# A nanobody against a BrnT family toxin

The nanobody covers a patch of strands and loops on its target, a BrnT family toxin from Anaerolineae. The patch includes a loop tryptophan, aromatic and charged side chains on the strands, and a stretch near the N-terminus.

Target sequence: MKKQKALKFHWEAQKAARNEDKYGVTFEVASSVFQDWHAVYFDDEEHSQNEKREMVIGRASDRRILTCFFTRTNDAVHIIAARLATHREKKEYADANNSRVIYQIK

Starting nanobody: QVQLVESGGGLVQAGGSLRLSCAASGSVSNIISMGWYRQAPGKQRDFLAVISLGGNTDYADSVKGRFTISRDNAKNTAYLQMNSLKVEDTAVYYCAARSFSNLFERYWGQGTQVTVSS

Predicted starting complex, target first:
Amino acid sequence: MKKQKALKFHWEAQKAARNEDKYGVTFEVASSVFQDWHAVYFDDEEHSQNEKREMVIGRASDRRILTCFFTRTNDAVHIIAARLATHREKKEYADANNSRVIYQIK
Amino acid sequence: QVQLVESGGGLVQAGGSLRLSCAASGSVSNIISMGWYRQAPGKQRDFLAVISLGGNTDYADSVKGRFTISRDNAKNTAYLQMNSLKVEDTAVYYCAARSFSNLFERYWGQGTQVTVSS
């Protein structure tokens, strides 16, 4: 039995190129959001029920707060789009972590 | 299902060291990261450190330089080496894990007490 210890990332190269042109975010950098322990995940039920789309807000390796849209299988993430988080999304990221982070040792 | 069991807590004098362990069992092949938190009486649970499968680490500023997280992938165990302990480090220490099968919520251990006396 093959043992999977790390997330694998896939994407369509043309979508990645368009995303970088439009938003200034590579999917390589976007994939680093999945290593952010503080990242917040959501189901994106606005899309069709035949494709379960998920969303994550997290800090990328270049220190930006990004929103990444993806689907997943048992051991892989398929990145669909990524962009800078909006002000509301940054607030959701901060709020989800405030009860555990902001009131710690001041 | 992942179960986390912390060990290594206890009483230690200020300036001393302790090494905490967190053993994971159950569906461990889906664990993508393990981390440590602590909670002092009357305070919120505070993030301390995290380590990913690839070995990348991150630390809260309050413990950088004093605490080191590591892991043994073969044993599915994370460790927290705590040096230069202060009375302010007194807390219940919790292990946490994130699994790819459930990205929305973390798994938590029951905690281990660390008491630092002056």

Numbering is sequential along each chain, with no antibody scheme applied. Target W37 is surrounded by binder S33, Y37, F47, V50, A96, R98 and R106, while the binder's CDR3 loop reaches across to target Y41, F70 and R72.

Every structure and binding effect here is a computed estimate that only experiments could confirm. Each variant is built on and compared with the baseline, the best design so far.

## Variant 1: S101→D and R106→E

In CDR3, S101 grazes target R72, while R106 rests on target W37 and hydrogen-bonds to its backbone. With both made acidic, computed binding goes down sharply, and the baseline stays.

No reliable pose emerges. Losing the arginine's hold on W37 is a plausible cause, but the mutations are not tested separately.

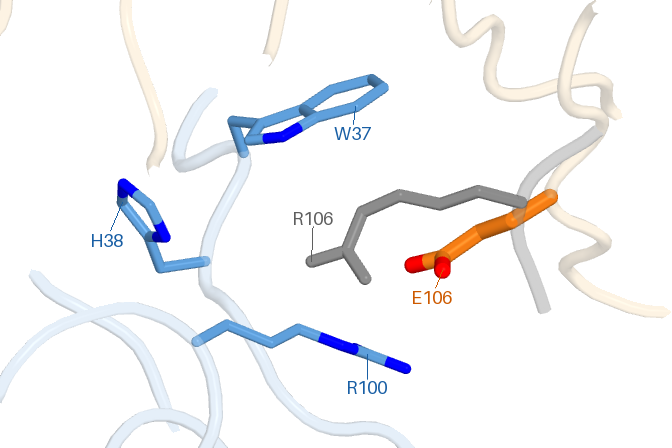
R106→E laid onto the earlier pose near target W37, H38 and R100, with the old side chain gray, the new one orange and target residues blue. Only one of the repeated predictions is pictured each time, with dashes for its possible hydrogen bonds; some don't hold up in repeat predictions, and the text doesn't count them.

## Variant 2: A96→M

Binder A96, at the base of CDR3, sits against target W37. Methionine here sends computed binding far down and is discarded.

The variant cannot be placed with confidence. Probably the space beside the tryptophan fits a methyl group but not a long side chain.

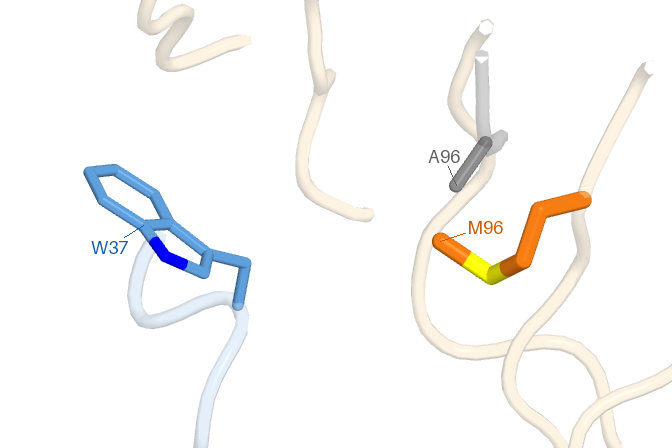
A96→M beside target W37.

## Variant 3: L103→D

L103 in CDR3 lies against target Y41, F70 and R72. Computed binding goes down steeply with aspartate, so leucine stays.

The new contacts are uncertain, but burying a carboxylate against aromatic rings is likely costly, even with an arginine nearby.

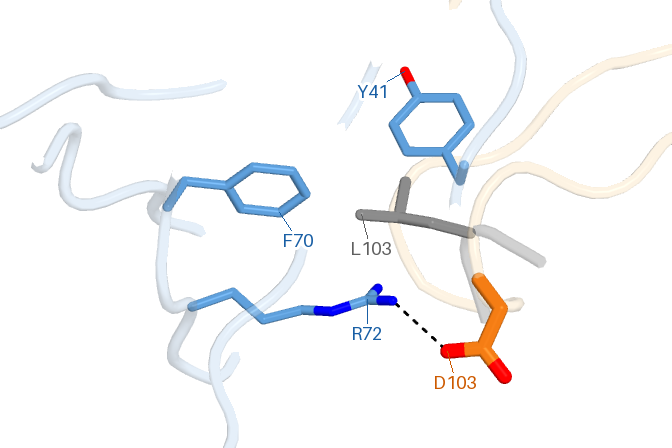
L103→D with target Y41, F70 and R72.

## Variant 4: R98→K and F104→S

Binder R98 hydrogen-bonds to the backbone of target W37 and A39 and touches W37 and Y41. Binder F104 covers target Y41, F42 and D43. The pair takes computed binding down and is not kept.

The pose is unresolved. Lysine lacks arginine's spread of hydrogen-bond donors, and serine offers little packing surface, so either could be responsible.

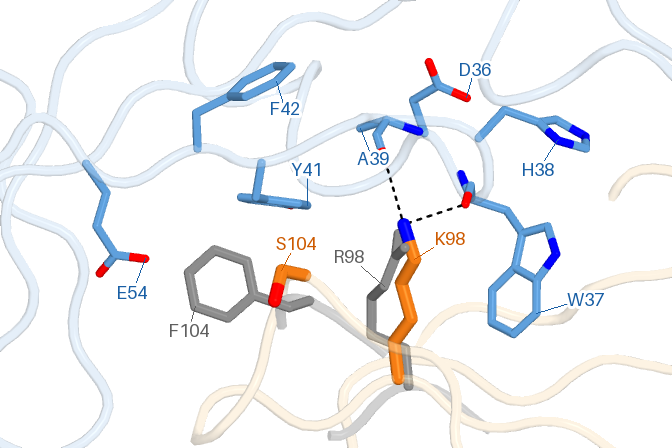
R98→K and F104→S near target W37, A39, Y41 and F42.

## Variant 5: L53→F, R98→S and L103→I

L53 in CDR2 contacts target K5 and A6. In CDR3, R98 spans target W37 and Y41, and L103 meets Y41, F70 and R72. Computed binding goes down a long way, leaving the baseline unchanged.

There is no dependable pose to inspect. Serine is probably too short to replace arginine's hydrogen bonds, though the other mutations may also contribute.

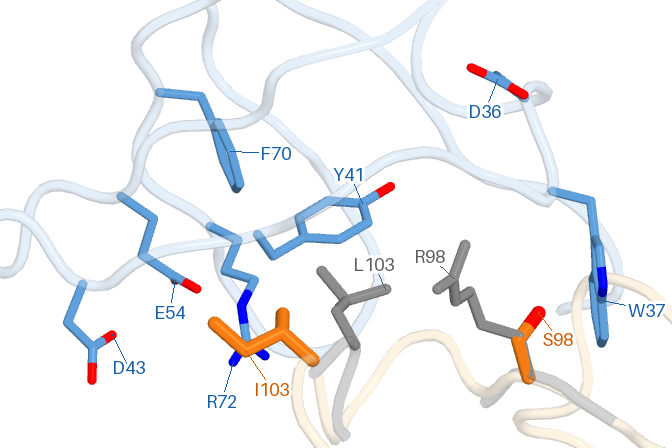
L103→I and R98→S laid onto the earlier pose, with target W37, Y41, F70 and R72.

## Variant 6: F104→R

Binder F104 lies along the target strand carrying Y41, F42 and D43. With arginine, computed binding goes up, and this variant becomes the baseline.

R104 still touches target Y41, reaches K106 and forms a salt bridge with D43. It likely suits this spot because its long stem can lie on the ring while its charged tip meets the acid.

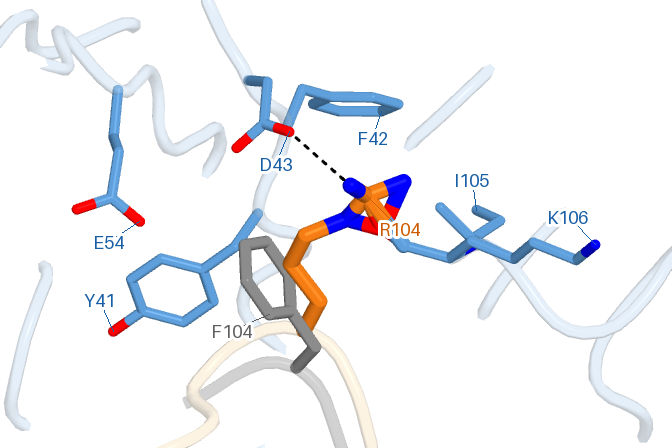
F104→R with target Y41, F42, D43 and K106.

## Variant 7: L103→P

In the new baseline, binder L103 contacts target Y41 and F70. Proline brings computed binding down heavily and is dropped.

No trustworthy pose is found. Proline has less reach and restricts the backbone, so it may both shed packing and distort CDR3.

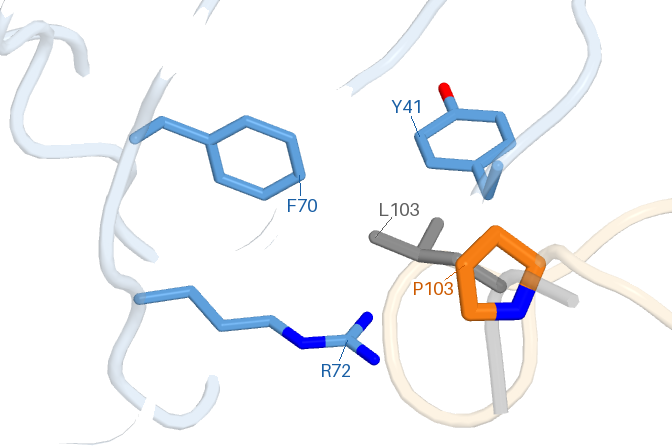
L103→P near target Y41, F70 and R72.

## Variant 8: L103→P and R106→I

Binder L103 rests on target Y41 and F70, and binder R106 holds target W37 through packing and a hydrogen bond. Computed binding again goes far down, and neither mutation is retained.

The placement is uncertain. Proline alone already produces a large loss, so the effect of isoleucine cannot be read here.

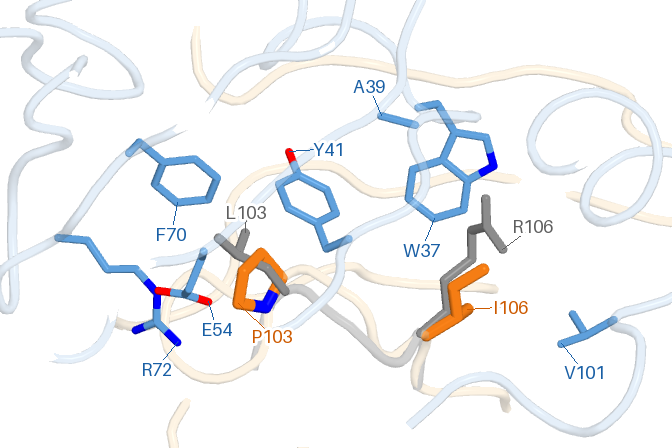
L103→P and R106→I laid onto the earlier pose, with target W37, Y41, F70 and R72.

## Variant 9: F100→Y

F100 in CDR3 nestles among target L7, R72, N74, D75 and V77, and its backbone hydrogen-bonds to R72. Adding a hydroxyl moves computed binding up, and Y100 joins R104 in the baseline.

Tyrosine keeps those contacts and adds hydrogen bonds to the backbone of target T73 and A76. The gain probably comes from engaging these polar groups without giving up the ring's fit.

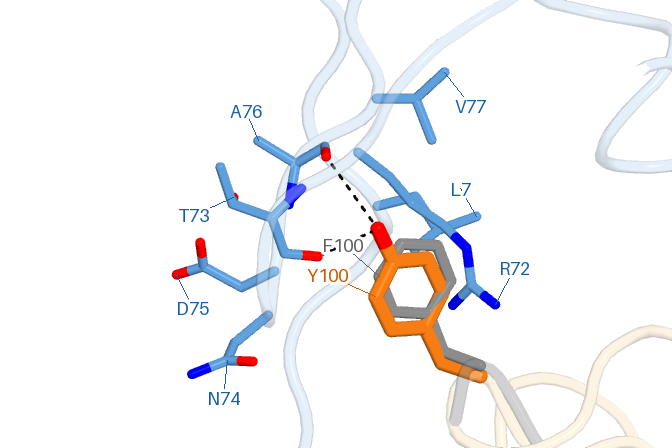
F100→Y among target L7, R72, T73, N74, A76 and V77.

## Variant 10: V28→T and G35→A

In CDR1, V28 has no consistent target contact, and G35 only brushes target W37. Computed binding goes up, and both mutations carry forward.

A35 now packs against the tryptophan, while T28 still has no stable partner. The added methyl may fill a small gap, although its effect is not isolated.

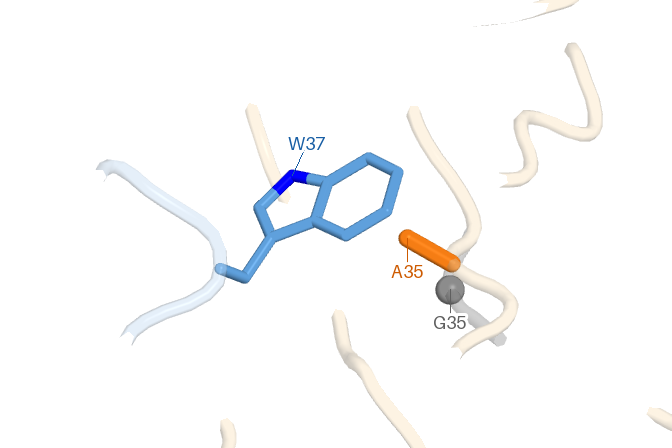
G35→A next to target W37.

## Variant 11: S33→A, L53→S and E105→D

Binder S33 touches target W37, L53 now lies against target Q4 and K5, and E105 in CDR3 makes no lasting contact. Together the mutations take computed binding up, and all three enter the baseline.

A33 stays on W37, S53 touches Q4 and hydrogen-bonds to the K5 backbone, and D105 remains without a steady partner. The pose shifts, bringing binder I32 and Y100 onto target K5 and breaking the hydrogen bond from binder R106 to W37. A less polar neighbor for the tryptophan and the new serine bond may both help, but their shares are unknown.

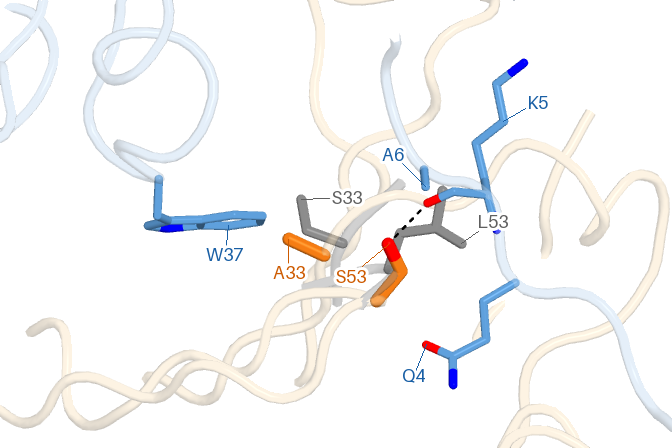
L53→S and S33→A with target Q4, K5, A6 and W37.

## Variant 12: S29→Q, A33→F and L103→I

In CDR1, S29 skims target K5 and A33 meets W37, while binder L103 sits on target Y41, F70 and R72. Computed binding goes down markedly, and the baseline holds.

Q29 contacts target K3 and pairs backbones with K5, F33 touches Q35 and W37, and I103 trades F70 for F34. Hydrogen bonds from binder S53 to target K5 and binder Q44 to target N98 disappear, and binder R104 approaches the like-charged target K52. The altered shapes may unsettle the interface, with no single mutation clearly to blame.

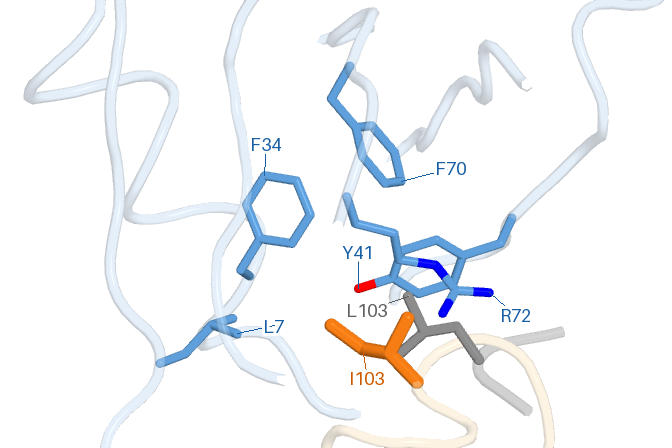
L103→I with target L7, F34, Y41, F70 and R72.

## Variant 13: A33→L and R98→K

Binder A33 and R98 both flank target W37, and R98 also touches Y41 and bonds to the W37 and A39 backbone. This combination moves computed binding down and is set aside.

L33 contacts target Q35 and W37, while K98 keeps only the W37 packing. Binder S52 and R106 gain hydrogen bonds to target Q35 and W37, respectively, apparently without compensating. Both variants with K98 lose ground, which suggests that arginine matters, though neither isolates it.

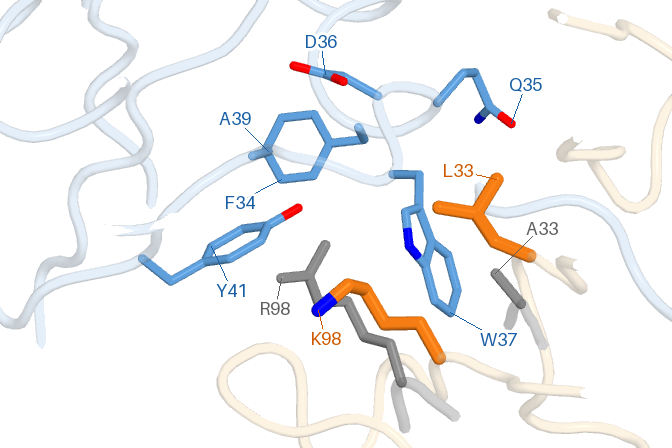
R98→K and A33→L near target Q35, W37, A39 and Y41.

## Variant 14: Y100→E and L103→I

Binder Y100 contacts target K5, L7, R72, N74 and V77 and bonds to the T73 and A76 backbone. Binder L103 covers target Y41, F70 and R72. Computed binding goes down by a wide margin, so both baseline residues stay.

E100 forms a salt bridge with K5 and touches L7 and D75, but loses the hydrogen bonds to R72, T73 and A76. I103 adds target F34. The salt bridge probably cannot replace the ring, though the isoleucine confounds that reading.

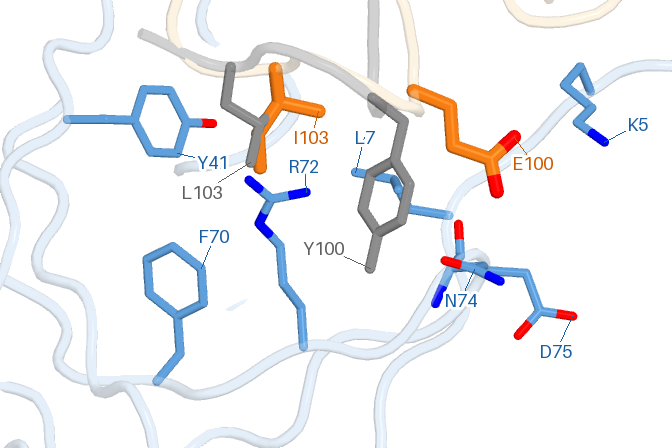
Y100→E and L103→I with target K5, L7, Y41, F70, R72 and D75.

## Variant 15: L103→I

Binder L103, against target Y41, F70 and R72, is now the only residue mutated. Computed binding goes down sharply, and leucine is retained.

I103 keeps those partners and adds target F34, but the pose shifts. Binder I32 and S53 lose their respective packing and hydrogen bond with target K5, and R98 leaves target Y41. Binder R104 gains a salt bridge with target E54, and R106 regains its bond to W37. Branching close to the backbone likely changes how CDR3 sits, and could also account for much of the loss in variants 5, 12 and 14.

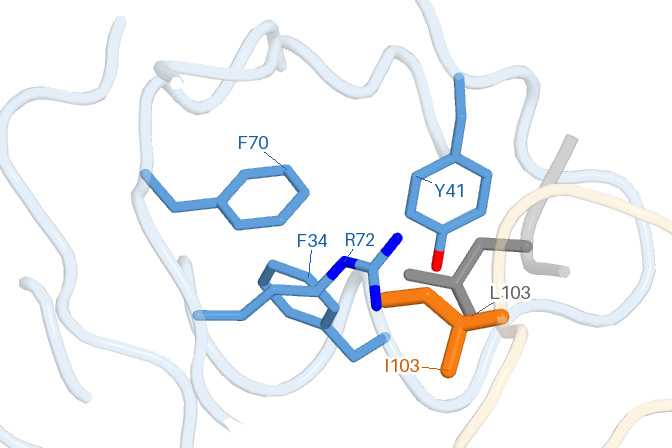
L103→I against target F34, Y41, F70 and R72.

## Variant 16: G55→I, Y100→F and L103→D

G55 in CDR2 has no regular target contact. Binder Y100 bonds to target R72, T73 and A76, and L103 rests on Y41, F70 and R72. The trio sends computed binding far down and is not adopted.

I55 finds no steady partner, and F100 keeps L7, V77 and the R72 bond but loses the bonds to T73 and A76. D103 touches Y41 and forms a salt bridge with R72 but leaves F70, while binder R104 comes near the positive charge of R72. As in variant 3, aspartate seems a poor substitute for nonpolar packing, although it does not act alone here.

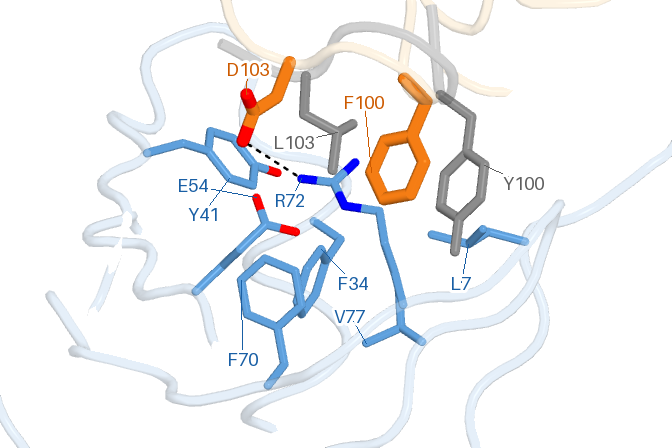
Y100→F and L103→D with target L7, Y41, F70, R72 and V77.

## The resulting design

Variant 11 is the best overall, with computed binding far above the start. It carries V28→T, S33→A, G35→A, L53→S, F100→Y, F104→R and E105→D, and its interface is predicted with confidence.

Final nanobody: QVQLVESGGGLVQAGGSLRLSCAASGSTSNIIAMAWYRQAPGKQRDFLAVISSGGNTDYADSVKGRFTISRDNAKNTAYLQMNSLKVEDTAVYYCAARSYSNLRDRYWGQGTQVTVSS

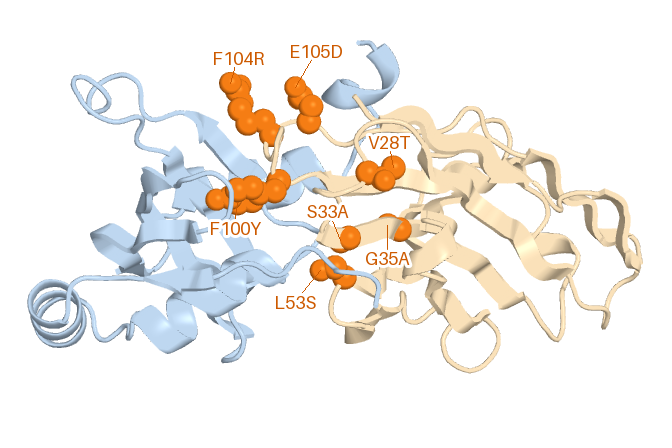
The whole final complex, with the target pale blue, the binder pale orange and side chains that differ from the start as orange spheres.

## What this target wants from a binder

The predictions favor a close enclosure of target W37, with alanines at binder positions 33, 35 and 96 alongside Y37, F47, V50, R98 and R106. In CDR3, they favor arginine at 98 and tyrosine at 100 to combine packing with hydrogen bonds to the target backbone, leucine at 103 against target Y41 and F70, and arginine at 104 beside target D43. Serine at binder position 53 appears to suit the target's N-terminal stretch, though its support, like that for positions 33, 35 and 98, comes from combined mutations.

The predictions disfavor bulk at binder position 96 and probably 33, and, less certainly, replacing R98 or R106 or putting an acid at 100. The clearest warning is at 103, where aspartate, proline and even isoleucine each take computed binding far down.